# Substitutions in a minibinder against a RelE/ParE family toxin

The binder covered a surface of β-strands, where hydrophobic side chains lay among charged ones, and an adjoining helix rich in polar and basic residues. This surface belongs to a bacterial RelE/ParE family toxin from a type II toxin-antitoxin system.

Target sequence: MFEVIYNKQAERALLKLPDNLAKRIRKKMRIIAQNPYGHHNNVTKLKDRPGYRLRVGDWRVIYKILDGQVCILVVKIAPRGSVYR

Starting minibinder, 63 residues: QEEKYTSKEAMKIAAEYARTAKTKEEKEKAIDELAKIFANTPGGMSRKEVVELFNELTDEEEQ

The two are predicted to dock like this:
Amino acid sequence: MFEVIYNKQAERALLKLPDNLAKRIRKKMRIIAQNPYGHHNNVTKLKDRPGYRLRVGDWRVIYKILDGQVCILVVKIAPRGSVYR
Amino acid sequence: QEEKYTSKEAMKIAAEYARTAKTKEEKEKAIDELAKIFANTPGGMSRKEVVELFNELTDEEEQ
Repeated sequence: MFEVIYNKQAERALLKLPDNLAKRIRKKMRIIAQNPYGHHNNVTKLKDRPGYRLRVGDWRVIYKILDGQVCILVVKIAPRGSVYR
Repeated sequence: QEEKYTSKEAMKIAAEYARTAKTKEEKEKAIDELAKIFANTPGGMSRKEVVELFNELTDEEEQ
């Protein structure tokens, strides 16, 4: 089973969110970790870069799958309109 | 010294180091230790890869 790891930006973003939204994001990431390459609603593969985008309400969660390390690394959590840079 | 870490264990240790290392010296020490840890995991990870991983784990948005 894949481990979900949040980087510093993602953890700080989660702390700023209302509790229910942060819990929704963490729950969806746990579900994705059970079957990272399977079908998941609101997930799209990033164009021209490694990683995936999960939509939760007005927020976007950017993550990567690290197969060799058996983990998902969440690298950014940002609102819609804040394009991943 | 024949201790091995699973890849999950190594990643959790890396995340903890990224969370706690504050100074440049602490970060360099963390990278040194992580390089040893990942050398003993399945598949392995080069020191360069460890540095890249650590930097991504510590990445912060300014403001």

Every structure and effect described here came from prediction, and none was measured. Each variant was made from the best design so far and compared with it, and its substitutions were carried forward only where stated. Residues belong to the binder unless marked as the target's.

## The helices and their neighboring loops

L57→V altered a helix 3 residue whose backbone hydrogen-bonded to that of target K8. Predicted affinity decreased, and the binder could not be placed reliably. Valine, shorter and β-branched, may have supported this end of the helix poorly.

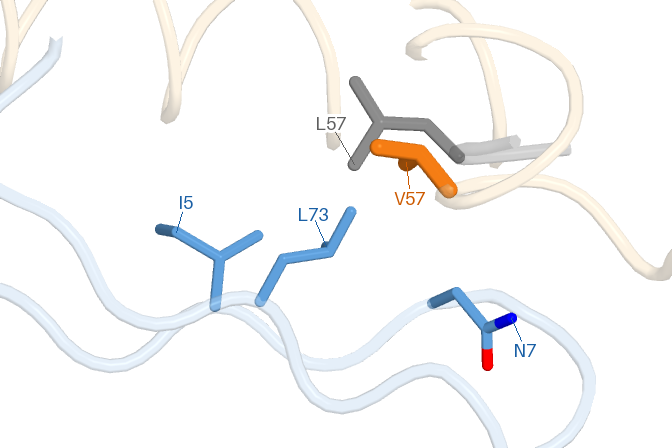
L57→V, with the old side chain in gray, the new one in orange, and target I5, N7 and L73 in blue. Throughout, dashed lines are the polar contacts of just the one model drawn; the discussion ignores those that don't recur across predictions.

S7→F and K12→E were combined in helix 1, where S7 hydrogen-bonded to the backbone of target G68 and lay against target Q69, and K12 formed a salt bridge with target E3. Computed binding went down, leaving no dependable pose. Crowding by phenylalanine or repulsion between E12 and target E3 could have been responsible.

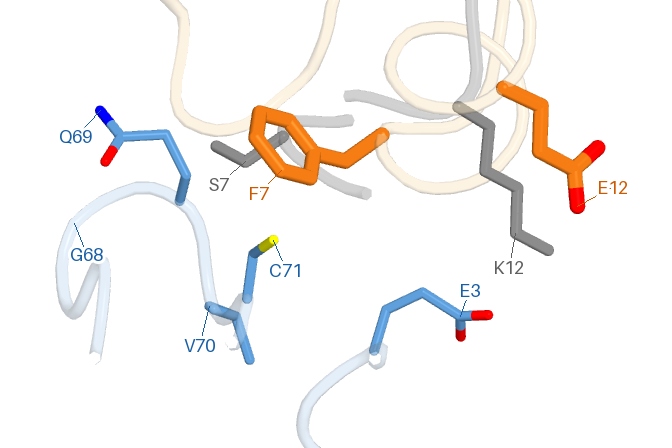
S7→F and K12→E beside target E3, G68 and Q69.

F38→H replaced a helix 2 residue that only grazed target Q69. The substitution was predicted to be tolerated. Histidine made no lasting target contact, suggesting that the original ring contributed little to the interface.

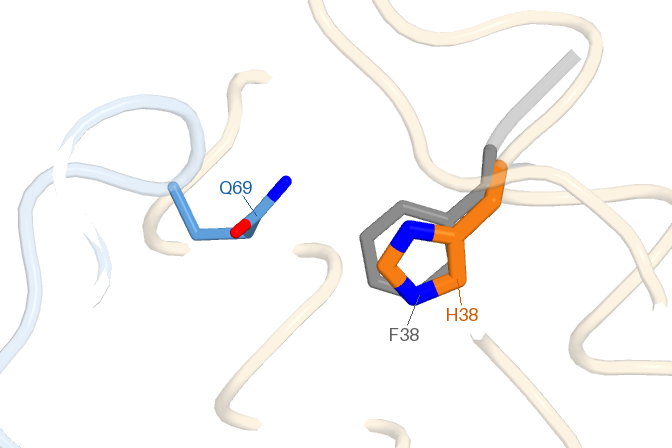
F38→H beside target Q69.

M11→S and A18→W changed helix 1, where M11 rested on target I5, Q69 and C71 and A18 brushed target K8. The variant was less likely to bind, by the model, and its placement was uncertain. Serine may have left a gap, or tryptophan may have been too bulky.

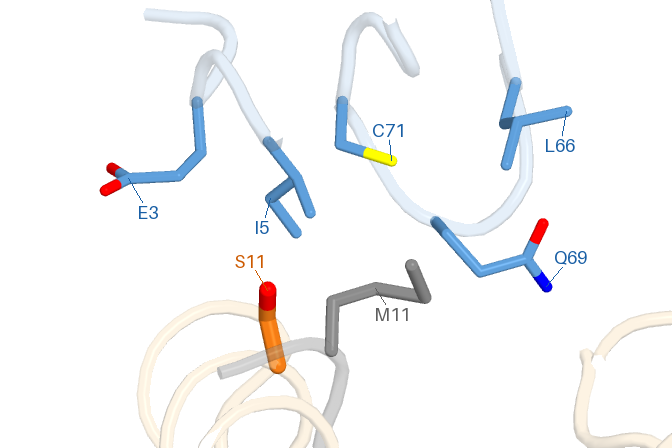
M11→S laid onto the earlier pose, near target I5, Q69 and C71.

E56→D and E61→D shortened two acidic side chains. E56, in helix 3, paired with target K64, contacted target L73 and V75, and made a backbone hydrogen bond to target N7, while E61, in the tail, met target Q9 and K76. Predicted affinity was about the same. D56 kept the salt bridge and hydrogen bond but lost the packing, D61 disengaged, and K12 stopped packing against target E3. The lost contacts apparently mattered little.

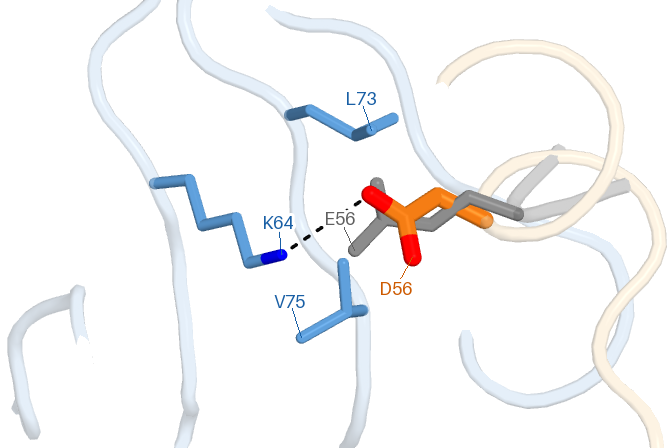
E56→D with target K64, L73 and V75.

S7→F, beside target G68 and Q69, was next paired with T58→F, at a helix 3 position that skimmed target K8. The variant came out behind in the prediction, without a well-defined pose. The recurrence of F7 suggested a poor fit for a large ring there, although it was never tested alone.

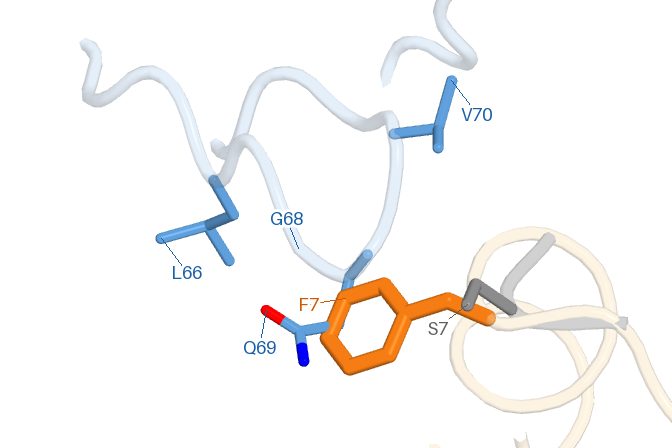
S7→F laid onto the earlier pose, near target G68, Q69 and V70.

R19→F replaced a helix 1 residue with no stable target contact, and M45→L a loop residue lying against target Q69. Predicted affinity increased, and both were carried forward. F19 settled against target N7, K8 and E11, while L45 kept the old contact. New aromatic packing and the removal of a positive charge near target K8 were plausible reasons, but a contribution from L45 could not be excluded.

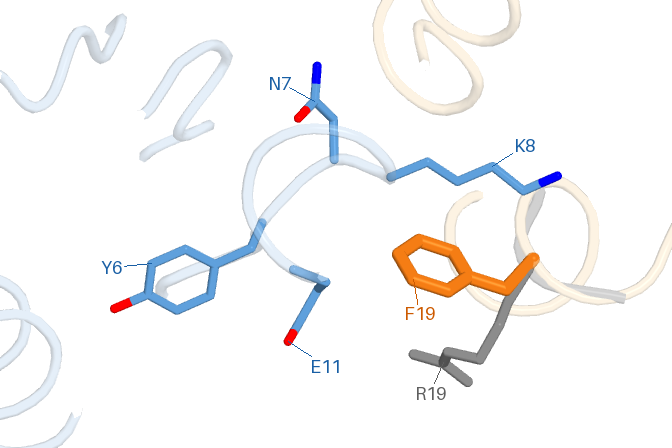
R19→F with target Y6, N7, K8 and E11.

## Side chains facing the target's N-terminal region

F19→W enlarged the ring on target N7, K8 and E11, while L57→V again changed the backbone partner of target K8. Computed binding went down sharply, and no reliable pose emerged. Valine had already been unfavorable alone, so the effect of tryptophan remained unclear.

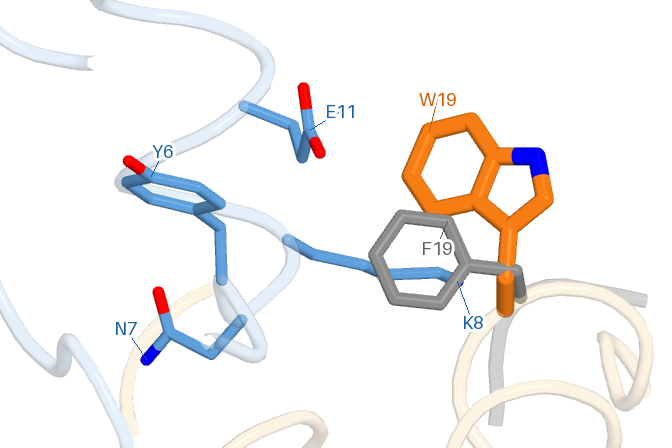
F19→W laid onto the earlier pose, near target N7, K8 and E11.

K8→V removed a helix 1 lysine that contacted target M1, F2 and V70, and D59→E lengthened a tail residue sharing a backbone hydrogen bond with target Q9. The pair was predicted to be tolerated. V8 lay against target E3, and E59 only brushed target N7 and Q9, so the former contacts seemed dispensable or replaceable.

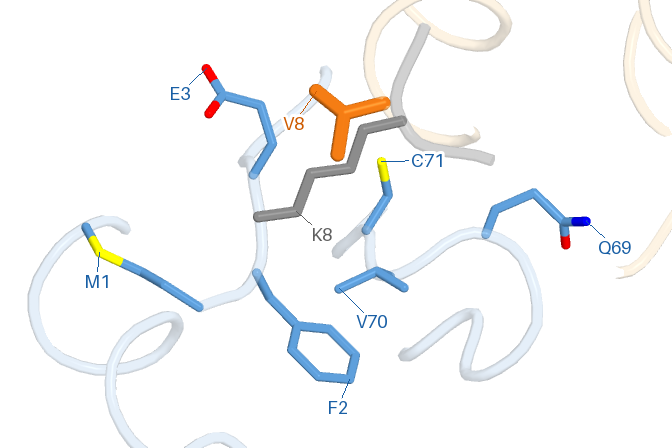
Binder K8→V with target M1, F2, E3 and V70.

K8→R changed the same binder lysine beside target M1, F2 and V70, and L57→F put a ring on the residue bonded to target K8. The variant was much less likely to bind, by the model, and had no settled position. Phenylalanine may have overfilled the space at position 57, though arginine could have contributed.

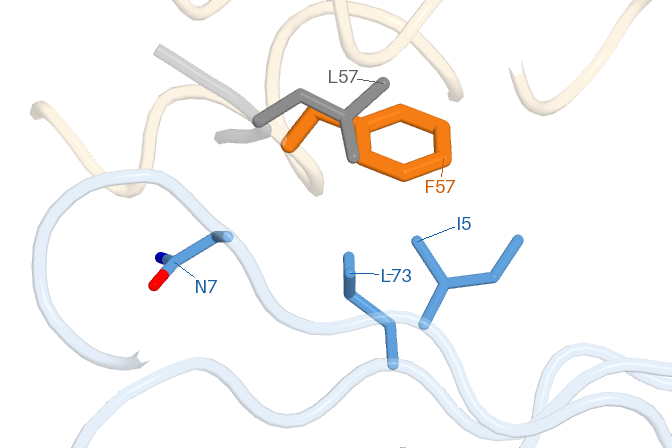
L57→F with target I5, N7 and L73.

A15→I in helix 1 came with L53→V in helix 3. A15 had lightly touched target I5, and L53 had grazed target L66 and L73. Predicted affinity decreased, and the pose became uncertain. Both new residues were β-branched and may have disturbed the helices or their packing.

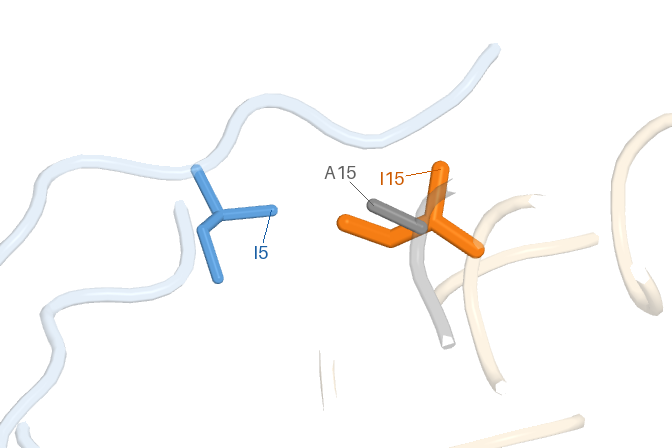
A15→I beside target I5.

L57→A trimmed the backbone partner of target K8 to a methyl side chain. This variant came out far behind in the prediction and could not be positioned with confidence. Alanine favors helices and can make the same backbone bond, so the missing hydrophobic bulk was the likely cause. Together with the valine result, this pointed to a need for leucine's size and shape.

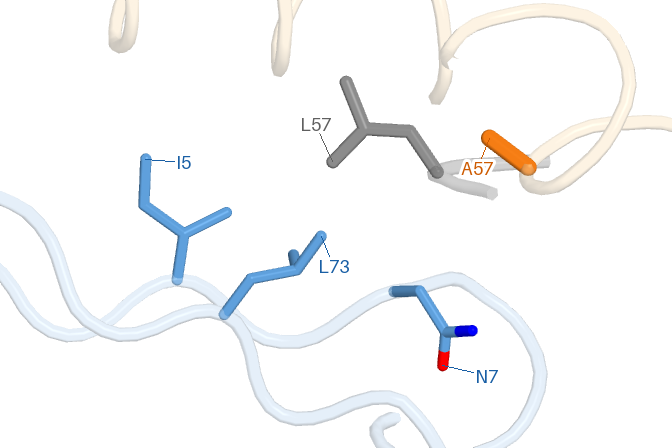
L57→A laid onto the earlier pose, near target I5, N7 and L73.

## The acidic tail and the target's first strand

T58→S and E60→D shortened residues where helix 3 met the tail. T58 had skimmed target K8, and E60 had formed salt bridges with target K8 and R12. Computed binding went up, and both were retained. S58 still made only slight contact, while D60 paired with target R12 and lay against target K8 without a salt bridge. E61 gained a salt bridge to target K76. The tail may have sat more favorably, but these exchanges did not clearly explain the gain.

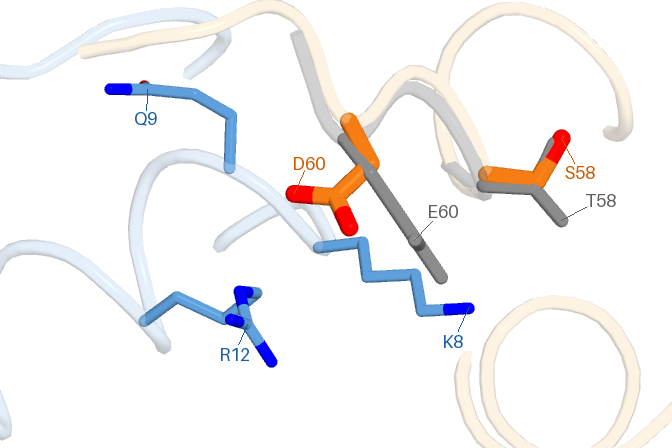
T58→S and E60→D with target K8, Q9 and R12.

A15→Q lengthened the helix 1 residue that barely reached target I5. The substitution was predicted to be advantageous and was kept. Glutamine packed against target I5 and hydrogen-bonded to the backbone of target Y6. Its methylene groups and terminal amide probably suited a strand offering both a hydrophobic side chain and an accessible backbone.

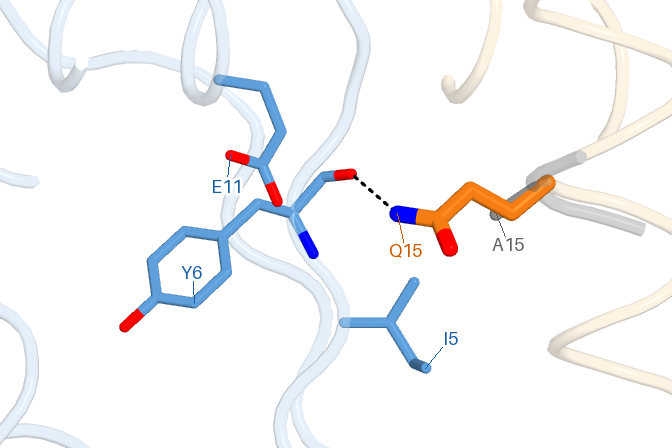
A15→Q with target I5, Y6 and E11.

Q15→M then exchanged this partner of target I5 and Y6 for a nonpolar residue of similar length. Predicted affinity decreased. Methionine still touched target I5 but lacked the hydrogen bond. M11 also lost its packing against target I5 and C71, while E61 gained contact with target Q9. The amide therefore seemed important, perhaps partly for holding helix 1 in place.

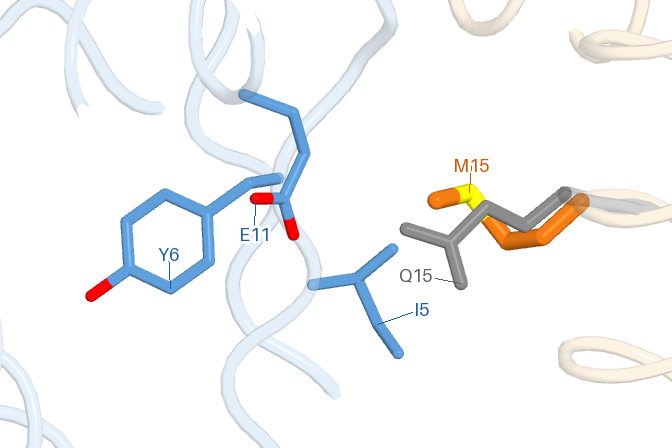
Q15→M with target I5, Y6 and E11.

E56→L and D59→G removed two negative charges. E56 had contacted target N7, K64 and L73, and the backbone of D59 had bonded to target Q9. Computed binding went down. L56 kept its packing and backbone bond but not the salt bridge to target K64, G59 lost its hydrogen bond, and D60 no longer rested on target K8. Since D59→E had also lost that bond without evident cost, glycine's flexibility or the reduced charge seemed likelier causes.

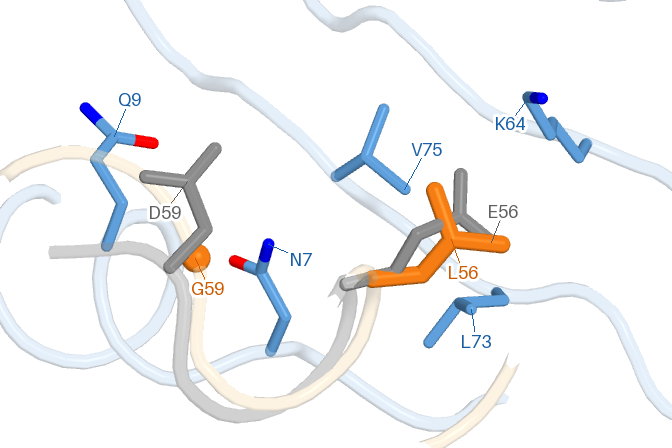
E56→L and D59→G with target N7, Q9, K64 and L73.

## The rim of the interface

S7→P changed a residue early in helix 1 that lay against target Q69, and E61→G a tail residue that by then only brushed target Q9. The variant came out ahead in the prediction, and both were carried forward. P7 contacted target Q69 and V70, while G61 remained marginal. Proline is often accommodated near the start of a helix and may have added useful packing, although neither substitution was isolated.

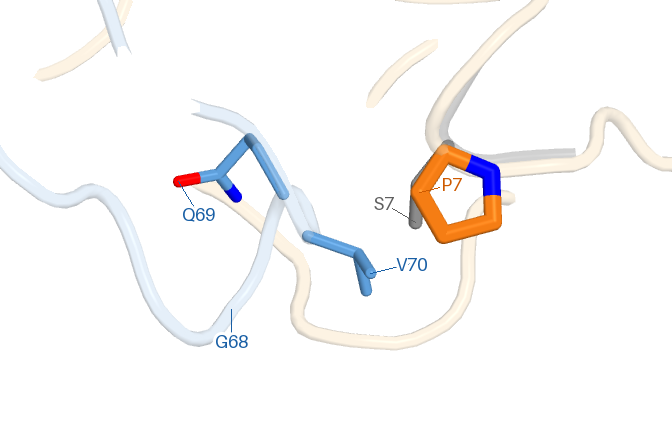
S7→P with target G68, Q69 and V70.

G61→L and E62→N altered the tail, where G61 grazed target Q9 and E62 formed a salt bridge with target R12. The pair was predicted to be damaging. Both new residues only skimmed target Q9. Loss of the charge pair was a plausible cause, as was placing leucine where it found little to pack against.

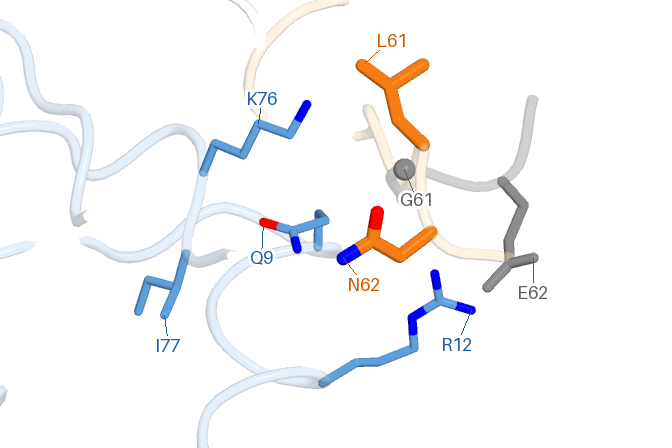
G61→L and E62→N near target Q9, R12 and K76, with the old binder laid onto the new pose.

G43→K, in a loop just touching target G68 and Q69, accompanied E56→L, at the position contacting target N7, K64, L73 and V75. Computed binding was essentially unchanged. K43 packed against target G68, while L56 kept its contacts with target N7 and L73 but lost the rest. Either the salt bridge to target K64 was dispensable or K43 offset its loss.

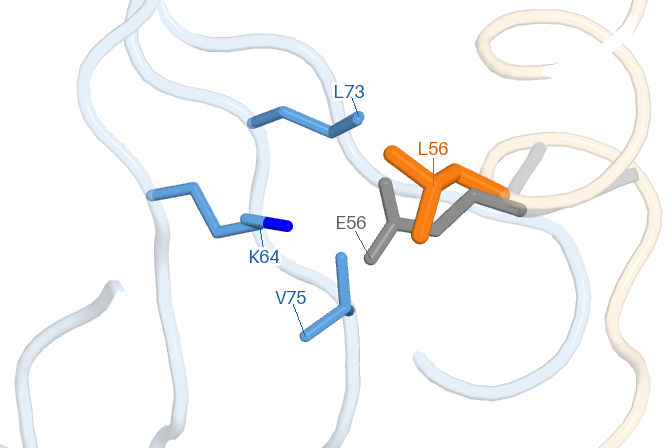
E56→L with target K64, L73 and V75.

## The interface as a whole

The best design overall carried S7→P, A15→Q, R19→F, M45→L, T58→S, E60→D and E61→G. It came out far ahead of the starting design in the prediction, with a confidently modelled interface.

Final sequence: QEEKYTPKEAMKIAQEYAFTAKTKEEKEKAIDELAKIFANTPGGLSRKEVVELFNELSDDGEQ

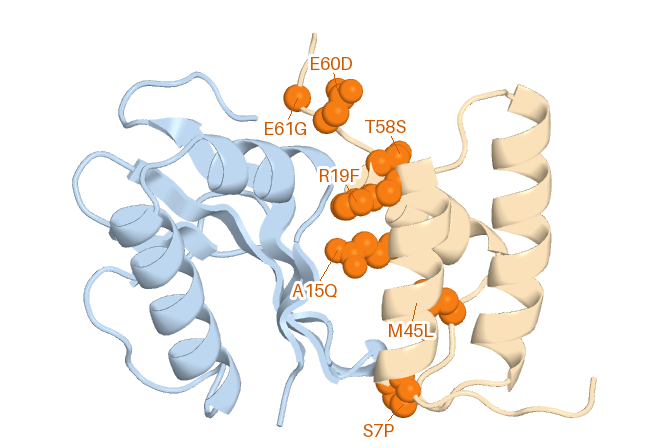
The whole final complex, with the target in pale blue, the binder in pale orange, and side chains that differ from the start as orange spheres.

The predictions most clearly favored leucine at position 57, packed against target N7 and L73 with its backbone bonded to target K8, and glutamine at position 15, bonded to the backbone of target Y6. Paired substitutions also supported a compact residue at 7, methionine at 11 over target I5 and C71, a positive charge at 12 facing target E3, and phenylalanine at 19 against target N7, K8 and E11. In the tail, the favored design presented acidic residues at 60 and 62 to target R12. Binder positions 8, 38 and 56 appeared more permissive.

The predictions argued against shrinking L57 or removing the amide at 15. With less certainty, they also disfavored large rings at 7 and 57, an acid at 12, and stripping negative charge from the tail where it met the target's basic helix.